# An antibody Fv against a peptidoglycan binding-like domain

The target is a peptidoglycan binding-like domain-containing protein from Calditerricola satsumensis. The site is largely helical, with adjoining loops, and mixes aromatic and small hydrophobic side chains with charged ones. All structures and changes in binding described here come from computation, not experiment.

Target sequence: MVIDGPLFGYAGVEYRKLVRGDRGSLVVLVQNRLRAAGYYKGSCHGVFDGATEYAVKRFQRAWGLPVTGLIGWQDYVALGLIE

Starting Fv: VH: DVQLQESGPSLVKPSQTLSLTCSVTGDSITLSVWSWIRKFPGNRLEYMGYVNPAGITYYNPSLKSRISITRDTSKNQYYLDLNSVTTEDTATYYCANQLQGYWGQGTLVTVSA VL: DIVLTQSPATLSVTPGNSVSLSCRASQSVSILIHWYQQKSHESPRLLIKFTNTLESGIPSRFSGSGSGTDFTLSINSVETEDFGMYFCQQFRYNTFTFGGGTKLEIK

Modelled complex:
């Protein structure tokens, strides 16, 4: 499993689905986790672009998650971003 | 459908290197996490390590100085090398994508003088 | 390092009765637990993903529950084909630790 830090980190941070076109700090965290595991090669700029979506799909396929290209609850858990 | 098959020696002498091959059909080894797992006498399972789609490896710390996992994407194979074996390394070795439920049939490797 | 303790080590049951198998983690693994069955002379078989998601083709008498450190595999009305070893595996940490297993045998 990709584990880059504590999986309980976001008390008080509102979880939300991330899709192509979204931006912000949650996108940066996702990009960082995907890059650490080698799925993402770009900078962690906080824009859920096509390269980010492609990396999400590669991660999902590798881990046996639904290959949606979106970040939902199971994806956050598998990336170690929530409990 | 995904199939995995281990191949390699069934007998290895102490201090030698145990080398195994996993041949994968039905999926590309560049698309998933591919693992080596062993079962000791007495039915205890030990996770040994993986190689991910980017070719990045992770090794169990208890084996870290002795283990190497590599792959050949053109042959769709990945490999286990375990150095400096002792009789305590006697086990059935599995290659697997266990997170998705795919396992090889396992190969018994005995370490004996 | 993380330890998964499965209990009991051996569980004897008469077919038709229900059982629960325990897996306890030494620290939280969230919901990142899979359950496997291994019968004699066979490779392990994935039963339950992510604590409680039944794998395709697995009978509905199997179910999983728990979170954090305490996890349970339940088999409602055990059938003779269910006897064998059961293992939990965590994958929150890269060690991907297996539990020591529970042997389910006929009483």
């Amino acid at each position: 499993m990709v584990i880059d830090g504590p999986l309980f980190g976001y008390a008080g941070v509102e979880y939300r689905k991330l899709v192509r076109g979204d931006r912000g700090s949650l996108v940066v965290l996702v990009q960082n986790r995907l890059r650490a595991a080698g799925y993402y090669k770009g900078s962690c700029h906080g824009v859920f672009d096509g390269a980010t979506e492609y990396a999400v799909k590669r991660f999902q396929r590798a881990w046996g998650l639904p290959v949606t290209g979106l970040i939902g609850w199971q994806d956050y858990v598998a990336l170690g971003l929530i409990e | 459908d995904v199939q995995l098959q281990e191949s390699g020696p069934s007998l290895v002498k102490p201090s030698q290197t145990l080398s195994l091959t996993c041949s994968v059909t039905g999926d590309s080894i560049t698309l998933s996490v591919w693992s080596w797992i062993r079962k000791f006498p007495g039915n205890r399972l030990e996770y040994m390590g993986y190689v991910n789609p980017a070719g990045i490896t992770y090794y169990n710390p208890s084996l870290k100085s002795r283990i190497s996992i590599t792959r050949d994407t053109s042959k769709n194979q990945y490999y286990l090398d375990l150095n400096s074996v002792t009789t305590e390394d006697t086990a059935t070795y599995y290659c697997a994508n266990q997170l998705q439920g795919y396992w090889g049939q396992g190969t018994l490797v005995t370490v004996s003088a | 390092d993380i330890v998964l303790t499965q209990s009991p080590a051996t569980l004897s049951v008469t077919p038709g009765n229900s059982v629960s198998l325990s897996c306890r983690a030494s620290q939280s693994v969230s919901i990142l637990i899979h359950w496997y069955q291994q019968k004699s002379h066979e490779s392990p078989r994935l039963l339950i993903k992510f604590t409680n998601t039944l794998e395709s083709g697995i009978p509905s008498r199997f179910s999983g529950s728990g979170s954090g450190t305490d996890f349970t595999l339940s088999i409602n009305s055990v059938e003779t084909e269910d006897f064998g070893m059961y293992f939990c595996q965590q994958f929150r940490y890269n060690t991907f630790t297996f539990g020591g297993g529970t042997k389910l045998e006929i009483k």

HC and LC mark the antibody's heavy and light chains, numbered sequentially along each; residues without either label are the target's. Initially, both chains surround Trp63, HC CDR-H2 covers Ala37 to Tyr39, and the LC reaches Trp73, Val77 and Glu83. Each step is compared with the working design, the best so far, which stays unchanged unless a replacement is explicitly kept.

## The loops around Arg61 and Trp63

The first step combines HC A54H, HC Q100V and LC N94Y. HC Ala54 rests against Gly38, HC Gln100 touches Gly64 and hydrogen-bonds to the Arg61 backbone, and LC Asn94 has no stable contact. The variant ranks far worse. It cannot be placed reliably on the target, perhaps because histidine crowds Gly38 or valine's side chain cannot hydrogen-bond.

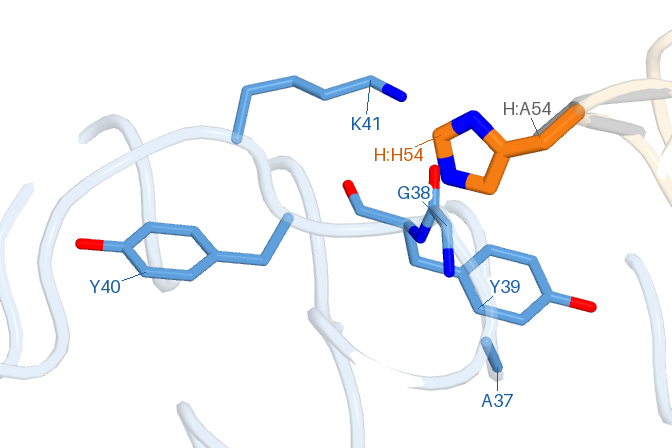
HC A54H near Ala37, Gly38 and Tyr39, overlaid on the earlier pose, with the old side chain gray, the new one orange and target residues blue. In every panel, a dashed line is a polar contact in that particular model; the text counts only contacts that most of the models share.

HC V33I enlarges a side chain lying against Trp63. The ranking hardly moves. Isoleucine maintains that contact, while LC Ile31 loses Trp73; the extra carbon seems merely tolerated here.

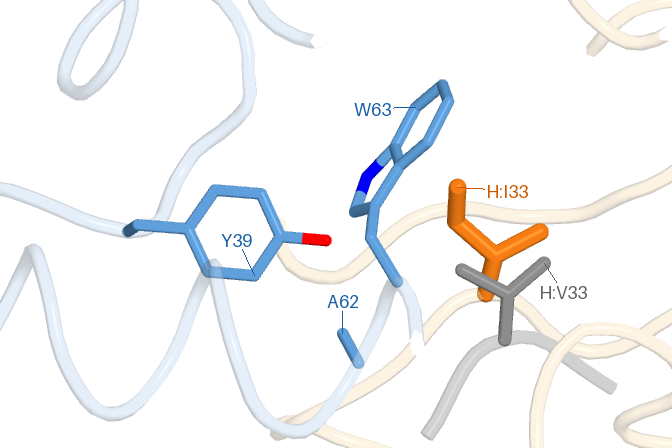
HC V33I beside Tyr39, Ala62 and Trp63.

HC S32G removes a side chain that only grazes Arg61 and Ala62. The result is a far poorer predicted binder. No dependable pose emerges, which such faint contacts do not explain.

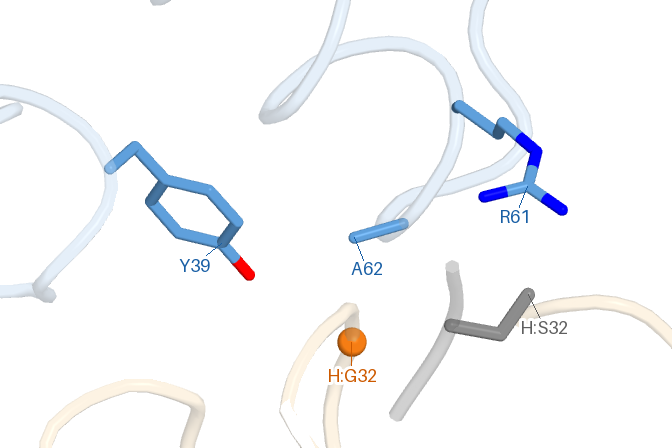
HC S32G near Tyr39, Arg61 and Ala62.

LC F91L and LC R92D replace a ring against Trp63 and a salt-bridge partner of Glu83. Together they rank far worse. The pose becomes uncertain; reduced aromatic packing and an acid facing Glu83 are both plausible causes.

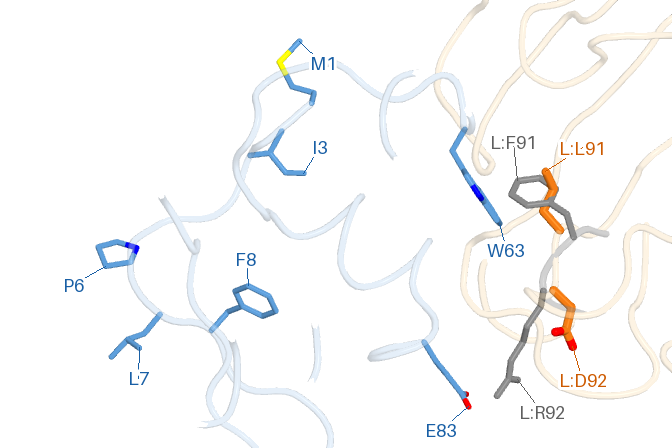
LC F91L and R92D with Phe8, Trp63 and Glu83.

HC Q100H exchanges the glutamine that touches Gly64 and bonds to the Arg61 backbone. The modelled interaction gets stronger, and the replacement is kept. Histidine preserves the bond but gives up Gly64, whose backbone now bonds to LC Lys49, while HC Ile56 gains Ala37. The less flexible histidine may hold the same bond while letting its neighbours settle.

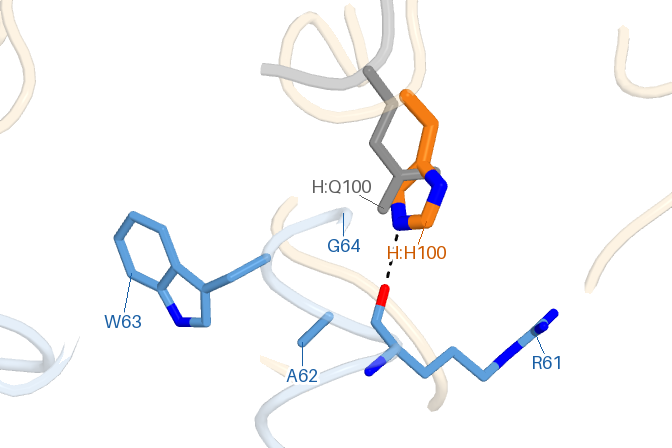
HC Q100H beside Arg61, Trp63 and Gly64.

## The rim at Ala37, Tyr39 and Val77

The next step joins HC I56F, LC L32E and LC K49N, whose original residues contact Ala37, Val77 and the Gly64 backbone, respectively. It ranks far worse. No trustworthy pose results. A charge beside hydrophobic Val77, a shortened hydrogen-bond donor or a bulky ring at Ala37 could each contribute.

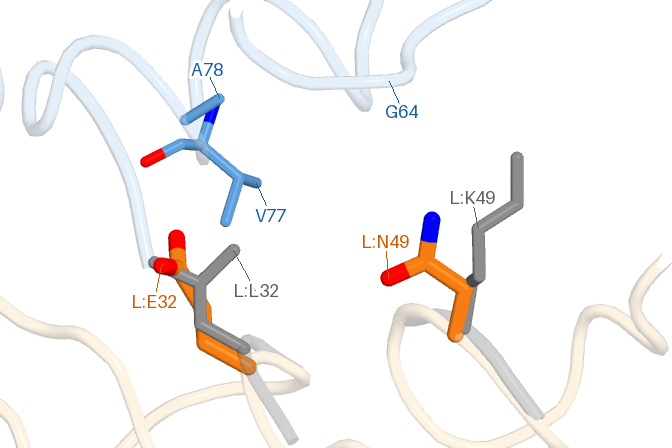
LC L32E and K49N, overlaid on the earlier pose, near Gly64, Val77 and Ala78.

HC P53I comes with LC S28R and LC N94G. The proline sits against Tyr39 and Ala62, the serine hydrogen-bonds to Glu83, and the asparagine brushes the target's N-terminus. The modelled interaction gets weaker. HC Ile53 trades Ala62 for Arg58, LC Arg28 forms a salt bridge with Glu83, and LC Gly94 has no lasting contact. The new ion pair apparently cannot offset the other changes.

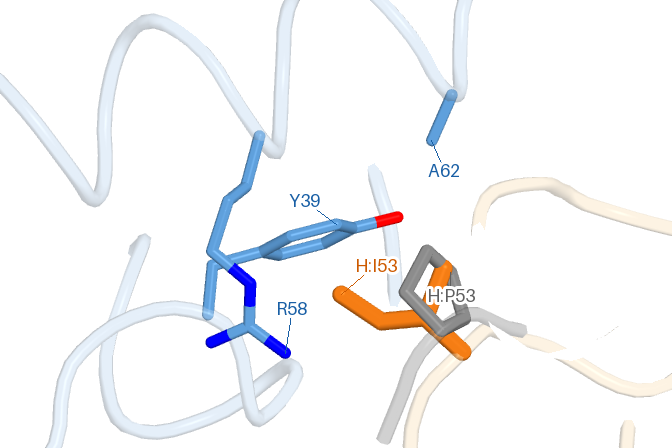
HC P53I among Tyr39, Arg58 and Ala62.

HC P53E alone puts an acid in proline's place against Tyr39 and Ala62. This is a much poorer predicted binder. Although Arg58 is nearby, the Fv finds no reliable pose, suggesting that proline's compact shape or its restraint of the loop matters.

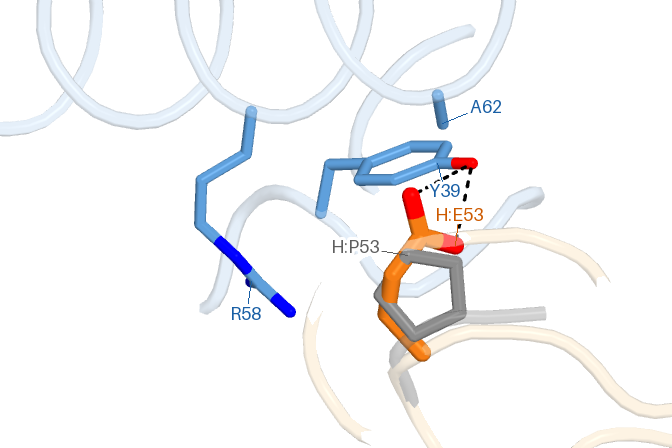
HC P53E with Tyr39, Arg58 and Ala62.

## The Trp63 surface and its edges

HC S32G returns alongside LC Y93R and LC N94D. HC Ser32 skims Arg61 and Ala62, LC Tyr93 has no stable contact, and LC Asn94 skims the N-terminus. The variant ranks about level with the working design. HC Gly32 still grazes Ala62, LC Arg93 approaches the like-charged Arg33, and LC Asp94 makes no persistent contact. Trp63 gains LC Phe91 but loses HC Val33, and LC Ile31 loses Val77. Why glycine is tolerated in this setting is unclear.

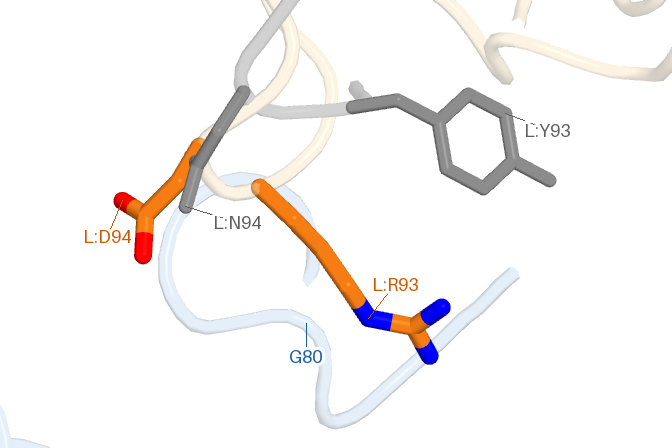
LC Y93R and N94D near Gly80, with the old binder overlaid on the new pose.

HC L99M changes a leucine lying against Trp63. It gives a better predicted binder and is kept. Methionine retains the contact, and its flexible, sulfur-containing chain may fit the indole ring more closely. The gain comes even though LC Ser30 loses Glu83 and LC Ile31 loosens from Val77.

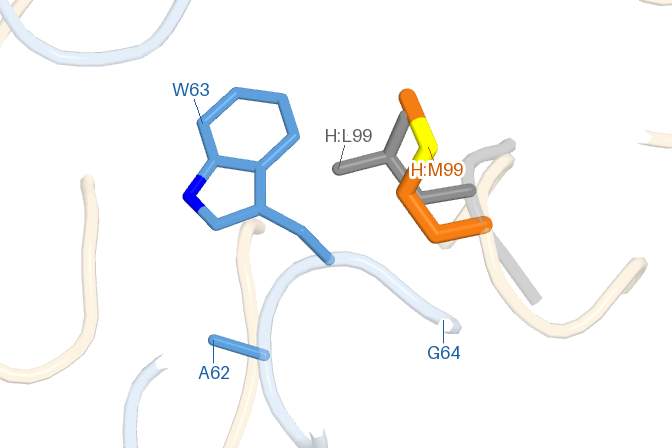
HC L99M beside Ala62, Trp63 and Gly64.

LC I31Y and LC F96W enlarge an isoleucine now only brushing Gln74 and Val77 and a phenylalanine against Trp63. The pair ranks better, and both are kept. LC Tyr31 spreads across Trp73, Gln74 and Val77 and hydrogen-bonds to the Gln74 backbone, while LC Trp96 stays on Trp63. Larger rings probably fill both sites better, though this step cannot divide the credit.

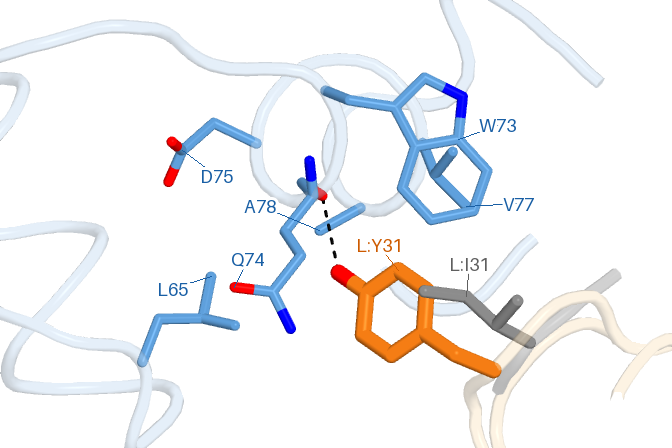
LC I31Y with Leu65, Trp73, Gln74 and Val77.

HC V33I is tried again, with HC T57I and LC E55M. The valine now only grazes Tyr39, Ala62 and Trp63; the other two have no stable contact. The modelled interaction strengthens, so all three are carried forward. HC Ile33 settles against Ala62 and Trp63, and LC Phe50 gains Trp63, while HC Ile57 and LC Met55 remain off the target. Tighter packing is a plausible reason, but V33I alone was neutral earlier, so its companions or the altered surroundings may matter.

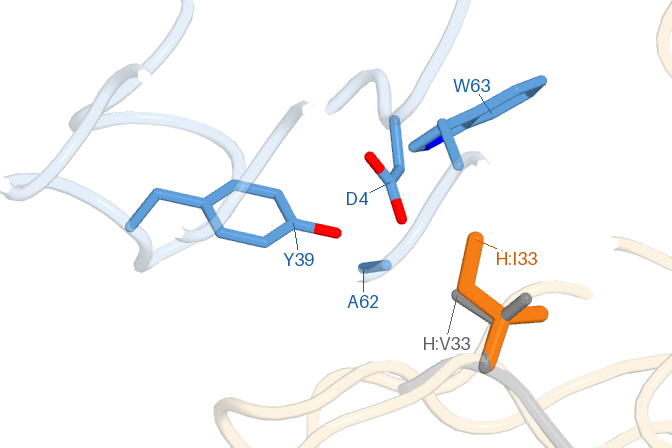
HC V33I next to Tyr39, Ala62 and Trp63.

## The Trp73 to Val77 patch and its neighbours

LC Y31W, F91R and Y93T are made together. LC Tyr31 covers Leu65, Trp73, Gln74 and Val77 and bonds to the Gln74 backbone; LC Phe91 and LC Tyr93 lightly touch Trp63 and Phe8, respectively. The combination ranks far worse. LC Trp31 holds only Gln74 and Val77, without the bond, LC Arg91 grazes Trp63, and LC Thr93 is out of steady reach. Losing tyrosine's fit and putting a charge near Trp63 may both cost.

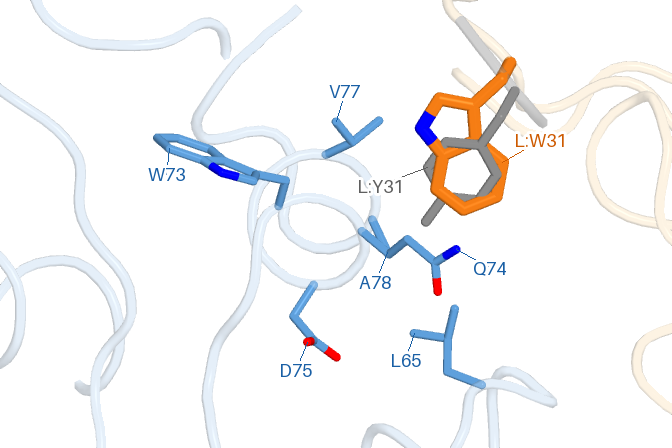
LC Y31W beside Leu65, Trp73, Gln74 and Val77.

LC Y31D alone replaces that same broadly engaged ring with a short acid. The modelled interaction weakens. Aspartate merely brushes Val77, and LC Phe50 loses Trp63. This isolates tyrosine's advantage over aspartate, probably its reach across the patch and its backbone bond.

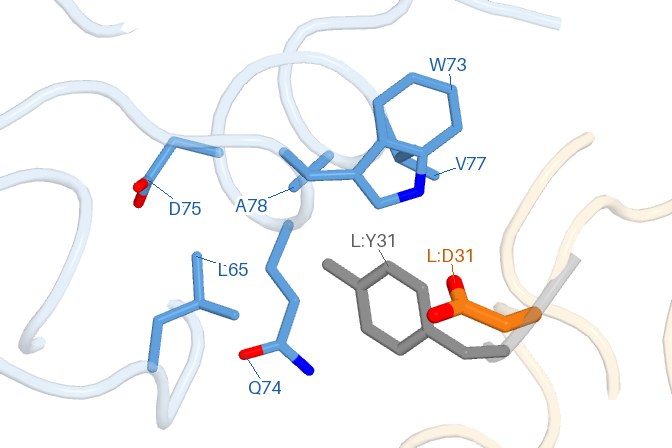
LC Y31D with Leu65, Trp73, Gln74 and Val77.

HC L31W, HC M99Y and LC Y31M alter a leucine skimming Arg61 and Ala62, the methionine on Trp63, and the tyrosine spanning the patch. A far poorer predicted binder results. HC Trp31 lies against Arg61 and HC Tyr99 against Trp63, but LC Met31 only grazes Val77. LC Ser30 regains Glu83 and LC Phe91 regains Trp63, apparently too little to compensate.

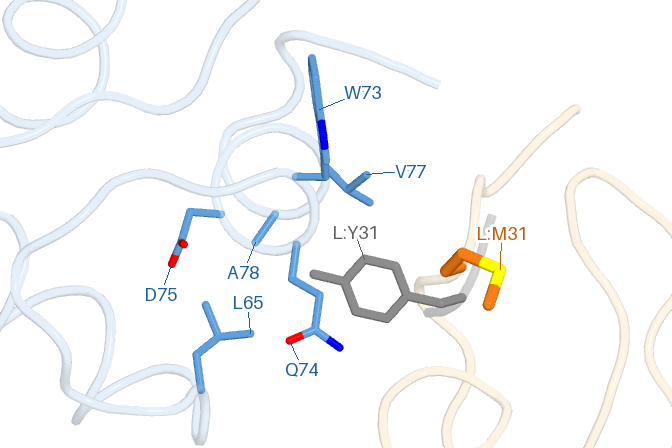
LC Y31M near Leu65, Trp73, Gln74 and Val77.

HC P53L, HC I56V and LC Y31I change the residues on Tyr39 and Ala62, on Ala37, and on the Trp73 patch, respectively. The ranking falls sharply. HC Leu53 keeps only Tyr39, HC Val56 skims Ala37 and Gly38, and LC Ile31 skims the patch. LC Ser28 gains a hydrogen bond to Glu83, but looser packing at all these sites likely outweighs it.

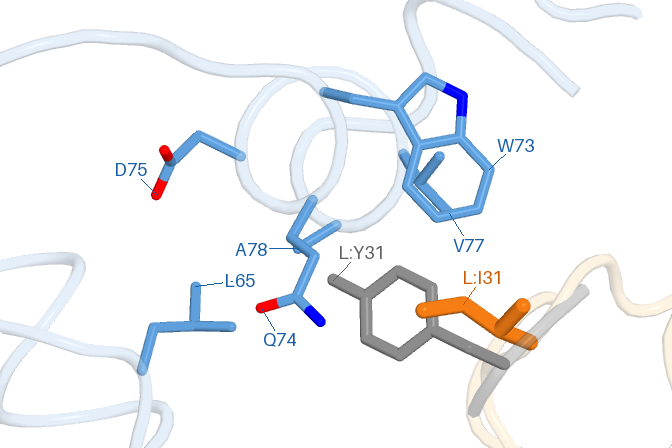
LC Y31I alongside Leu65, Trp73, Gln74 and Val77.

LC L32F puts a ring where leucine meets Val77. It ranks worse. Phenylalanine touches Pro6 and Ala78 as well as Val77, so lost contacts do not explain the result; the ring may be a strained fit.

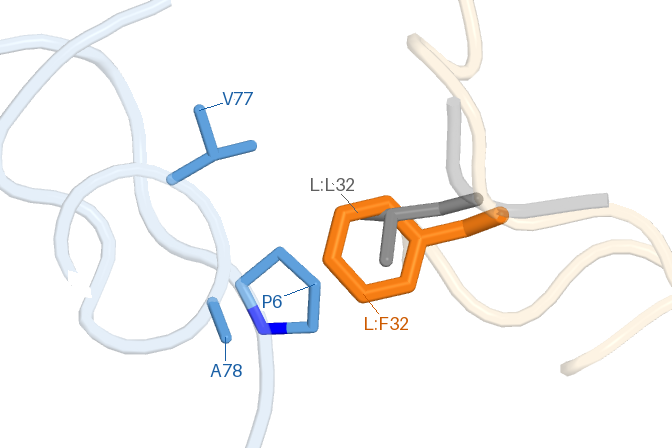
LC L32F among Pro6, Val77 and Ala78.

## The Ala37 backbone and CDR-H2

HC Y50F, N52F and P53K replace a tyrosine grazing Trp63, an asparagine bonded to the Ala37 backbone, and the proline on Tyr39 and Ala62. The modelled interaction gets much weaker. The pose shifts: HC Phe50 brushes Ile3, HC Phe52 meets Leu7 and Ala37 without the bond, and HC Lys53 lies along Gly38 and Tyr39 near the like-charged Arg58. The loop gains Ile3 packing and backbone bonds to Met1, while HC Ile33 loses Ala62, HC Ala54 loses Gly38 and LC Trp96 loses Trp63. These N-terminal contacts seem a poor exchange for central ones.

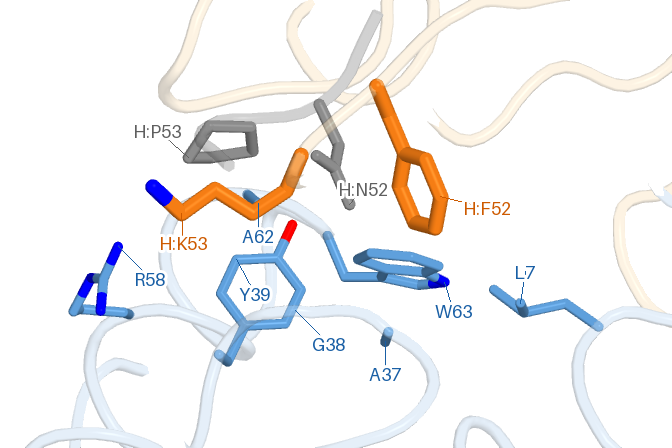
HC N52F and P53K with Leu7, Ala37, Tyr39 and Arg58.

## What the target favors

The best design carries HC V33I, T57I, L99M and Q100H with LC I31Y, E55M and F96W. It ranks far better than the start, and its interface is predicted with confidence.

Final Fv: VH: DVQLQESGPSLVKPSQTLSLTCSVTGDSITLSIWSWIRKFPGNRLEYMGYVNPAGIIYYNPSLKSRISITRDTSKNQYYLDLNSVTTEDTATYYCANQMHGYWGQGTLVTVSA VL: DIVLTQSPATLSVTPGNSVSLSCRASQSVSYLIHWYQQKSHESPRLLIKFTNTLMSGIPSRFSGSGSGTDFTLSINSVETEDFGMYFCQQFRYNTWTFGGGTKLEIK

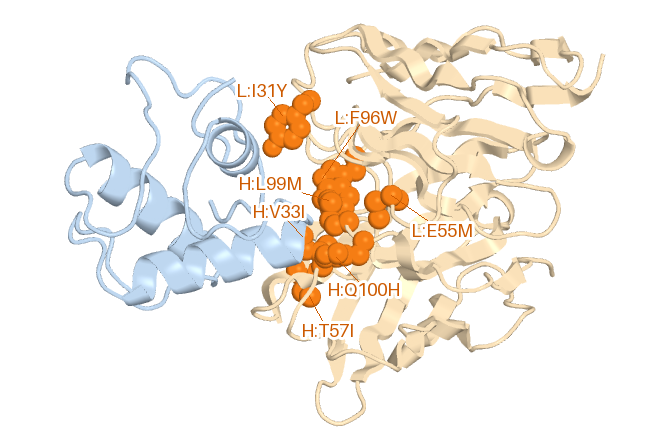
The whole final complex, with the target pale blue, the binder pale orange and side chains that differ from the start as orange spheres.

The predictions favor enclosing Trp63 with hydrophobic side chains: HC Ile33, HC Met99, LC Phe50 and LC Trp96. Around this centre, they favor hydrogen bonds to the target's backbone, from HC Asn52 to Ala37, HC His100 to Arg61 and LC Lys49 to Gly64. At LC 31, tyrosine both covers the Leu65, Trp73, Gln74 and Val77 patch and bonds to the Gln74 backbone, which no alternative tried achieves.

The rim appears to suit modest nonpolar residues: HC Pro53 on Tyr39 and Ala62, HC Ala54 on Gly38, HC Ile56 on Ala37 and LC Leu32 on Val77. HC Tyr58 adds contact with Val2 and Asp4, and LC Arg92 with Phe8. The predictions argue against an acid at HC 53 or LC 31, a bulky ring at LC 32, and giving up central packing for contacts with Glu83 or the N-terminus.